# Point mutations in a minibinder against a YdhG-like domain-containing protein

The binder covered a helical face and the adjoining loops of a YdhG-like domain-containing protein from Cytophagales, a surface with a hydrophobic centre and a polar rim. All structures and changes in binding described here were computed, and none was measured.

Target sequence: MSPLEAYFDEKPEPLKGTLVALKQIIMSSDSQIEIAFKYRTAFFCIANKNVCYLSINTKGQLYIGFILGYKLQHPSLAVEGRKQIKVYYVDPNEDINLEELQEILHEVVALY

Starting binder, 64 residues: RAKIRFKDPKDALKFFSSVYKSEKRENGKASVKSVIKLLKEILSKSSFKVFLKALKKFAKKIKR

The predicted pose of the binder on its target:
Amino acid sequence: MSPLEAYFDEKPEPLKGTLVALKQIIMSSDSQIEIAFKYRTAFFCIANKNVCYLSINTKGQLYIGFILGYKLQHPSLAVEGRKQIKVYYVDPNEDINLEELQEILHEVVALY
Amino acid sequence: RAKIRFKDPKDALKFFSSVYKSEKRENGKASVKSVIKLLKEILSKSSFKVFLKALKKFAKKIKR
Repeated sequence: MSPLEAYFDEKPEPLKGTLVALKQIIMSSDSQIEIAFKYRTAFFCIANKNVCYLSINTKGQLYIGFILGYKLQHPSLAVEGRKQIKVYYVDPNEDINLEELQEILHEVVALY
Repeated sequence: RAKIRFKDPKDALKFFSSVYKSEKRENGKASVKSVIKLLKEILSKSSFKVFLKALKKFAKKIKR
């Protein structure tokens, strides 16, 4: 089992299923996206450049971090005191709005 | 756990096609059956019903 497969497989529910759903949305947004295991988590990359990653902050909140966040204007993105990265929070107990996340991903992939 | 939700039937077949392509890219292979099973797991119940309805409608058009 690869470290990346282990990362998803080892997560307890409701986190595991949520992370799988997010992976599917991100991977399906652009044919250039590749997934990698970096810094102990899942990173999504285009041409070896980091685009976004999955993480949980110290408050236990799951989010997608967008590396070039400072170039993004989508109202659903939060800055949270960061200089460059913007975050999209995901509640593991609420449905994911596909249209909203796809809007963000469309803007993001255009930067690469 | 969080489920993927959409409202528009046009998004259903488009998302299915995109997931099929990404699964083939990541794993080297994909099948309609395996992607339907995956969508059943990650879509909300309402969105999965919308998807199945759209898929059946599309399949009927192809037969004609």

In the starting model, the binder's N-terminal loop paired with the backbone of target Pro92, Ile96 and Leu98, while its first two helices lay over the target helix bearing Ala21, Gln24 and Met27. Each mutant was made from, and compared with, the best design so far, called the parent.

1. The short version for K3V was likely worse binding. Like the lysine, valine at this binder loop position made a backbone hydrogen bond with target Ile96. Its neighbours Ala2 and Arg5, however, lost hydrogen bonds to target Thr18 and Ile96, respectively. The branched side chain may have unsettled the loop, outweighing new packing by the binder's helices.

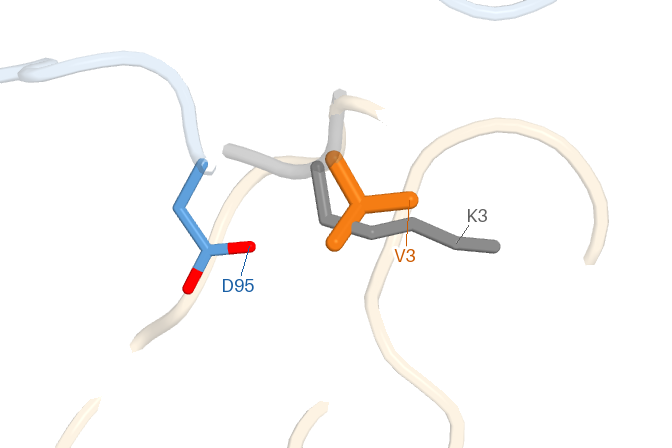
K3V near target Asp95, with the old side chain in gray, the new one in orange and the target residue in blue. These views use one predicted model apiece and draw its polar contacts as dashes; some don't hold up in repeat predictions, and the text doesn't count them.

2. The A2E form of the binder was predicted to grip the target far less tightly, and could not be placed on it reliably. In the parent's loop, Ala2 nestled among target Thr18, Pro92 and Ile96, a niche probably too small and nonpolar for glutamate.

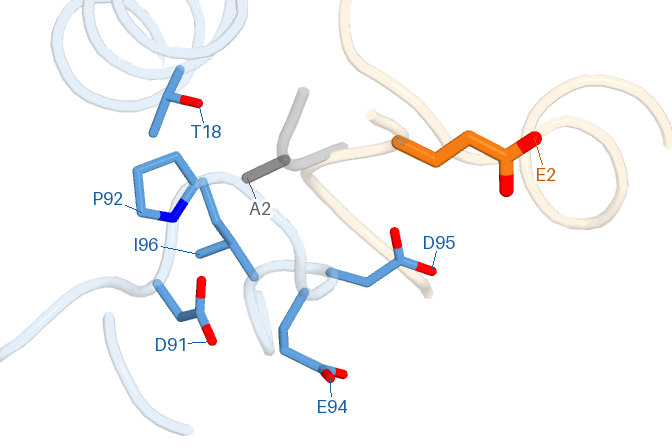
A2E laid onto the parent's pose, with target Thr18, Pro92 and Ile96.

3. F6E left the binder's predicted hold far looser than the parent's. Phe6, in the binder's loop, had rested against target Leu98. The mutant adopted a different pose, in which Glu6 only grazed target Arg40, suggesting that the original arrangement depended on the hydrophobic ring.

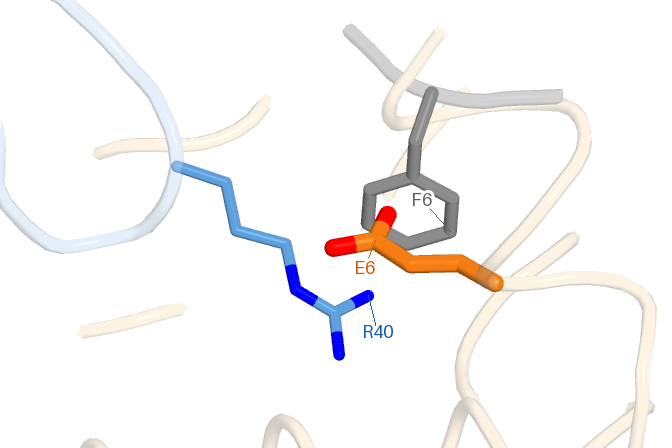
F6E near target Arg40, with the parent laid onto the mutant's pose.

4. Against the parent, K3I likely lost on binding by a wide margin. Ile3 kept the backbone bond to target Ile96 and added packing against Gly17, Ala21 and Ile96, but binder Arg1 lost its contacts with target Glu13, Pro14 and Gly17. As with valine, a branched hydrophobic residue here seemed to disturb the surrounding loop.

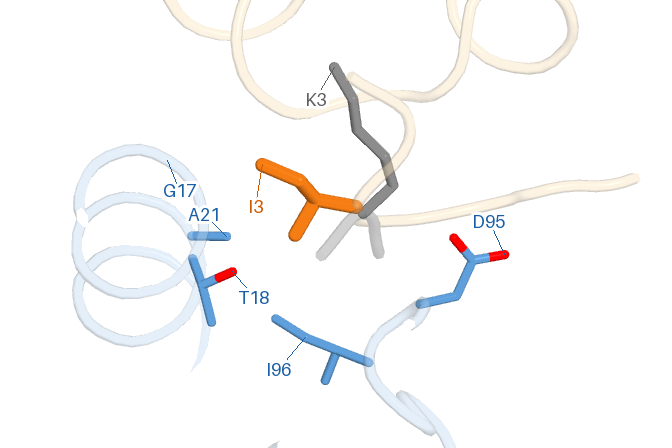
K3I with target Gly17, Ala21 and Ile96.

5. The I4E mutant looked like a far worse binder than the parent in the model. From the binder's loop, Ile4 had reached the hydrophobic patch formed by target Ala21, Ile25 and Leu98. Burying a carboxylate there was probably too costly: the binder took another pose, with Glu4 hydrogen-bonded to target Ser55.

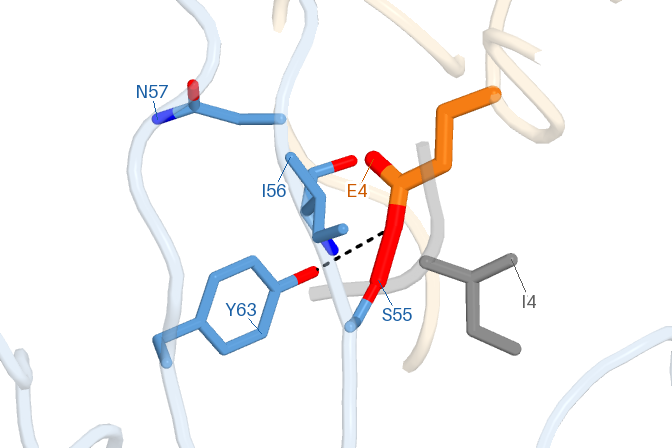
I4E near target Ser55 and Tyr63, with the parent laid onto the mutant's pose.

6. Introducing R5S into the binder increased its predicted affinity. Ser5 retained arginine's contact with target Asp95 and its backbone pairing with Ile96 and Leu98, and added a hydrogen bond to the Ile96 backbone. The hydroxyl, held close to the main chain, plausibly reinforced the pairing of the two loops. This mutant became the parent.

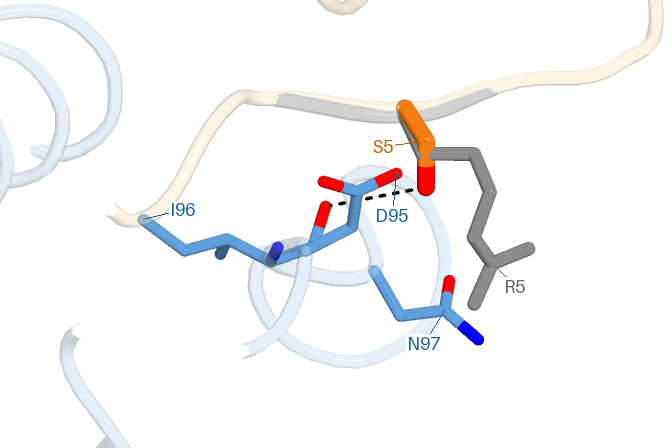
R5S with target Asp95, Ile96 and Asn97.

7. For F6N, the short version was likely much worse binding, and no dependable pose emerged. Asparagine is neutral but offers little nonpolar surface to target Leu98. Taken with F6E, this pointed to loss of the ring, beyond any effect of charge.

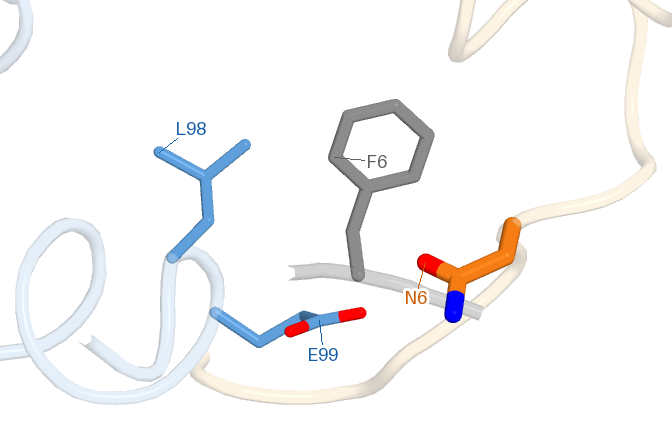
F6N laid onto the parent's pose, with target Leu98 and Glu99.

8. The S18Q form was predicted to grip the target about as tightly as the parent. In the binder's first helix, Gln18 preserved serine's contact with target Ser28 and added a hydrogen bond to Gln102. Such a bond may gain little where water competes for it. Ser18 was retained.

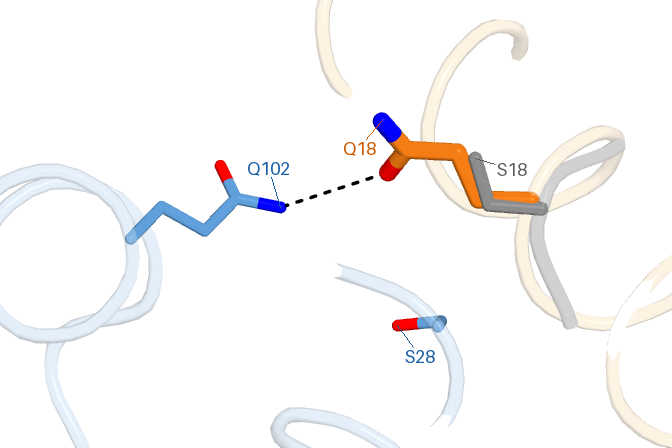
S18Q with target Ser28 and Gln102.

9. S22K left the modelled hold on the target much looser. Lys22, in the first helix, still lay against target Met27 and gained a hydrogen bond to Gln24. However, binder Glu23 lost its own bond to Gln24, Arg25 its bond to the target Ile33 backbone, and Glu26 its salt bridge with target Lys23. The longer side chain apparently disrupted this polar network.

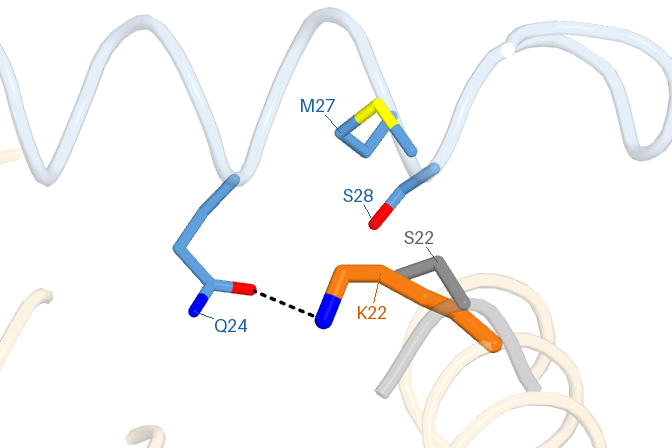
S22K with target Gln24, Met27 and Ser28.

10. Compared with the parent, L38Y likely lost heavily on binding, and its placement was uncertain. Leu38, in the binder's second helix, had leaned on target Gln24. A larger, rigid ring may not have fitted that space.

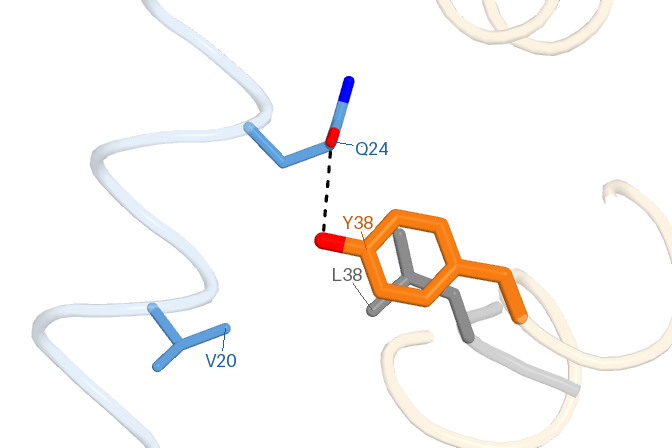
L38Y with target Val20 and Gln24.

11. The R25Y mutant was modelled as a far poorer binder, with no convincing bound arrangement. From the first helix, Arg25 had donated hydrogen bonds to the backbone of target Met27, Asp30, Ser31 and Ile33. A guanidinium group suits the carbonyls exposed at the end of a helix, and tyrosine's hydroxyl presumably could not replace it.

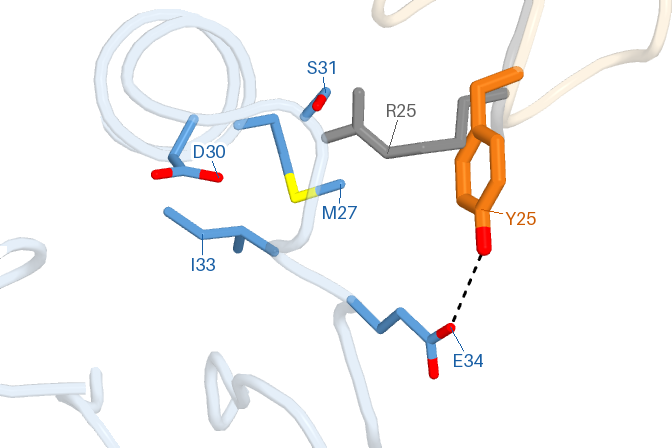
R25Y with target Met27, Asp30, Ser31 and Ile33.

12. Introducing E23D sharply decreased the computed affinity. Glu23, in the first helix, had hydrogen-bonded to target Gln24, whereas Asp23 made no lasting contact with the target. Since the charge was conserved, shorter reach was the probable cause.

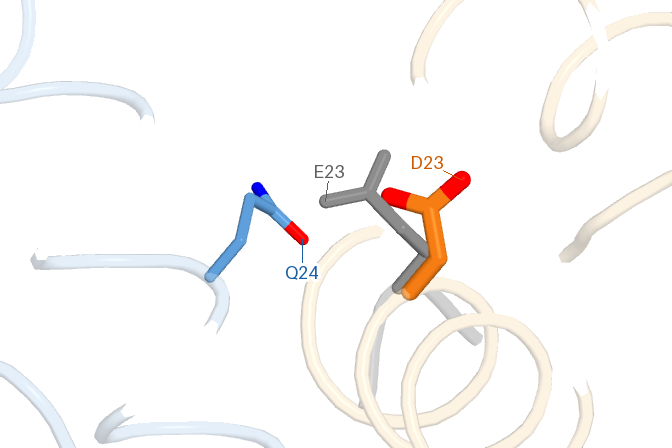
E23D with target Gln24.

13. In short, F6K likely bound much worse, and the model did not settle on a pose. Lysine's aliphatic stem was apparently no substitute for the ring against target Leu98. Acidic, neutral polar and basic replacements had thus fared alike.

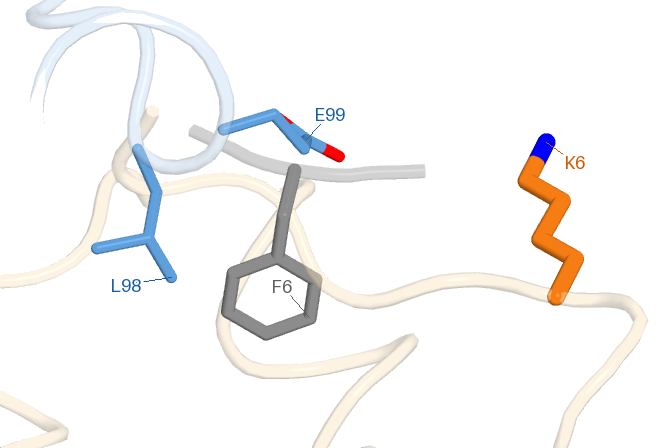
F6K laid onto the parent's pose, with target Leu98 and Glu99.

14. The E26V form was expected to grip the target far less tightly. Glu26, in the first helix, had formed a salt bridge with target Lys23, while Val26 merely brushed target Met27. So slight a nonpolar contact probably could not repay the lost charge pair.

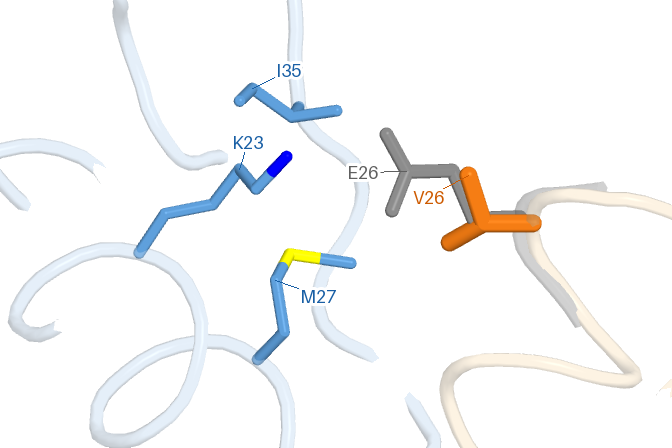
E26V with target Lys23, Met27 and Ile35.

15. S22L left the predicted hold far looser than the parent's. Leu22 still met target Met27, but binder Glu23 and Leu38 lost their contacts with target Gln24, and Arg25 lost its bond to the Met27 backbone. Since lysine and leucine both cost neighbouring contacts, size seemed the common problem.

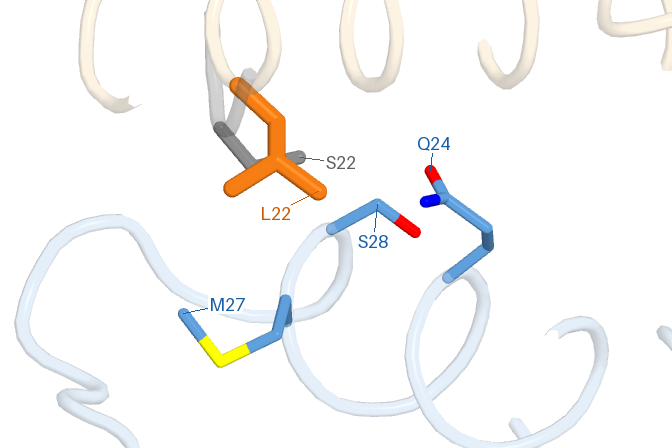
S22L with target Gln24, Met27 and Ser28.

16. Against the parent, I4A likely lost badly on binding. Where Ile4 had fitted against target Ala21, Ile25 and Leu98, Ala4 only skimmed Ile25 and Ile96. Together with I4E, this suggested that the site needed bulk as well as hydrophobicity.

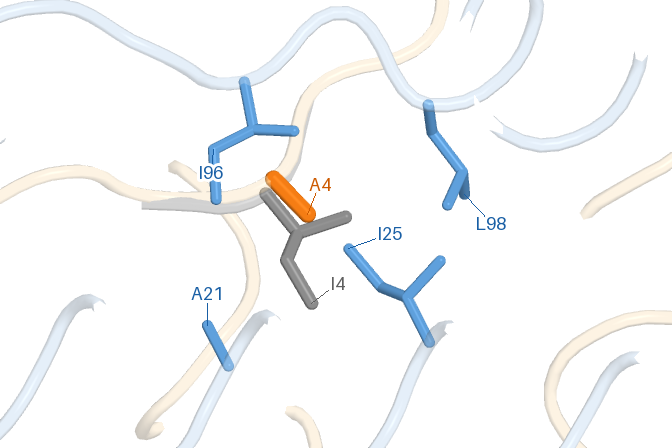
I4A with target Ala21, Ile25, Ile96 and Leu98.

17. The S5W mutant looked like a worse binder than the parent in the prediction. Trp5 kept the backbone pairing and spread across target Asp95, Ile96 and Asn97, and the backbone of binder Lys3 gained a bond to Asp95. Serine's extra hydrogen bond to the Ile96 backbone was gone, however, and may have been worth more than these additions.

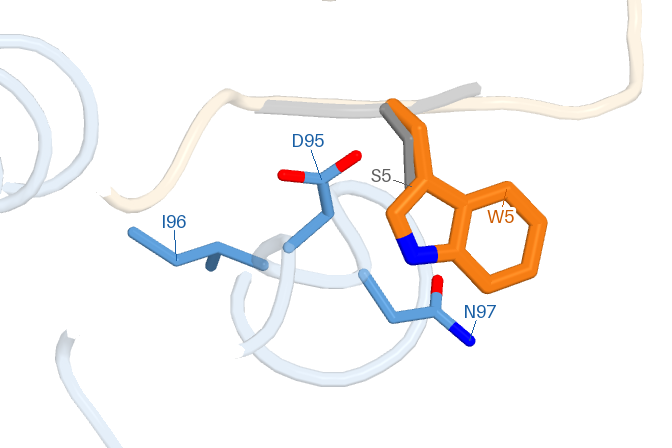
S5W with target Asp95, Ile96 and Asn97.

18. Introducing D8T greatly decreased the predicted affinity. Neither residue at this binder loop position touched the target consistently. Binder Arg1 lost packing against target Pro14 and Gly17, as did Ser5 against Asp95, while binder Val19 gained contact with target Gln24. These shifts did not clearly explain so large an effect, although Asp8 may have helped shape the loop.

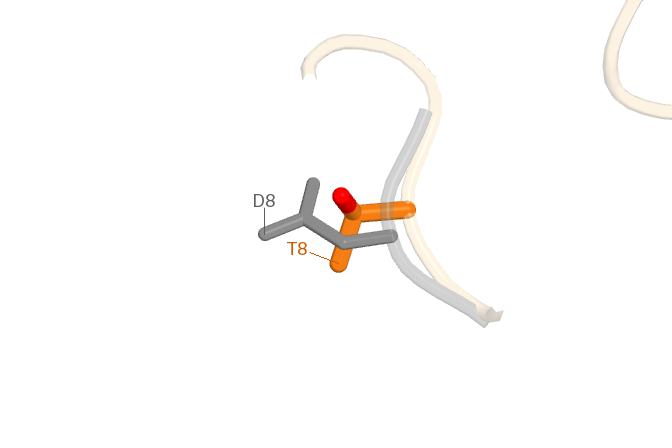
D8T with the parent laid onto the mutant's pose and no target residue near enough to draw.

19. The short version for R1S was likely better binding. At the binder's N-terminus, Ser1 stayed against target Pro14 and Gly17 but gave up arginine's salt bridge with Glu13. The contacts did not explain the gain; possibly an exposed salt bridge was worth less than the cost of ordering a long side chain. The mutation was kept.

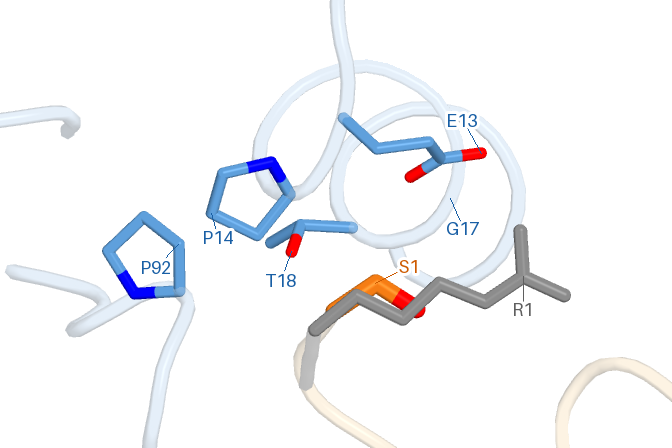
R1S with target Glu13, Pro14 and Gly17.

The best design carried R5S and R1S and was predicted to bind far better than the starting binder, with a confidently modelled interface.

Final binder: SAKISFKDPKDALKFFSSVYKSEKRENGKASVKSVIKLLKEILSKSSFKVFLKALKKFAKKIKR

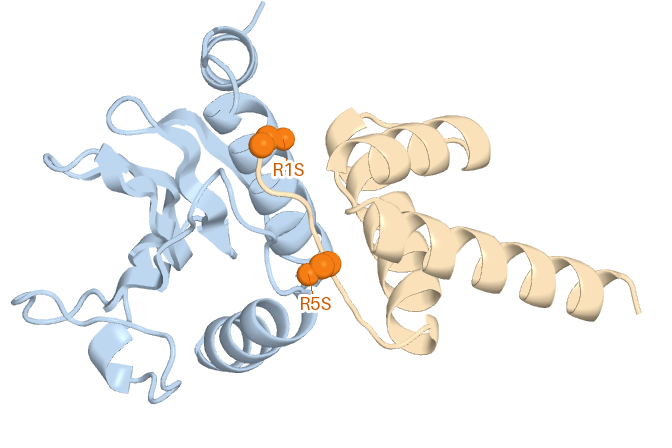
The final complex, with the target in pale blue, the binder in pale orange and the side chains changed by R1S and R5S as orange spheres.

Overall, the predictions favored a binder whose N-terminal loop paired with the backbone of target Pro92, Ile96 and Leu98 and set large hydrophobic side chains on the patch formed by Ala21, Ile25 and Leu98. Binder Ile4 and Phe6 served that role, alongside the untested Phe15. Around them, the models preferred small residues: alanine at position 2, and serine at positions 1 and 5, the latter bonding to the target backbone. Lys3 and Asp8 were better left alone, although their side chains made no steady target contact.

In the binder's helices, the predictions favored a small residue at position 22, Glu23 reaching target Gln24, Arg25 engaging the target backbone at and just beyond Met27, Glu26 pairing with target Lys23, and Leu38 resting on Gln24. They disfavored polar or undersized replacements for the hydrophobic anchors, added bulk at positions 2, 22 and 38, branched hydrophobic residues at position 3, and loss of reach or charge in the polar network. A new contact brought no predicted benefit when existing ones were lost around it.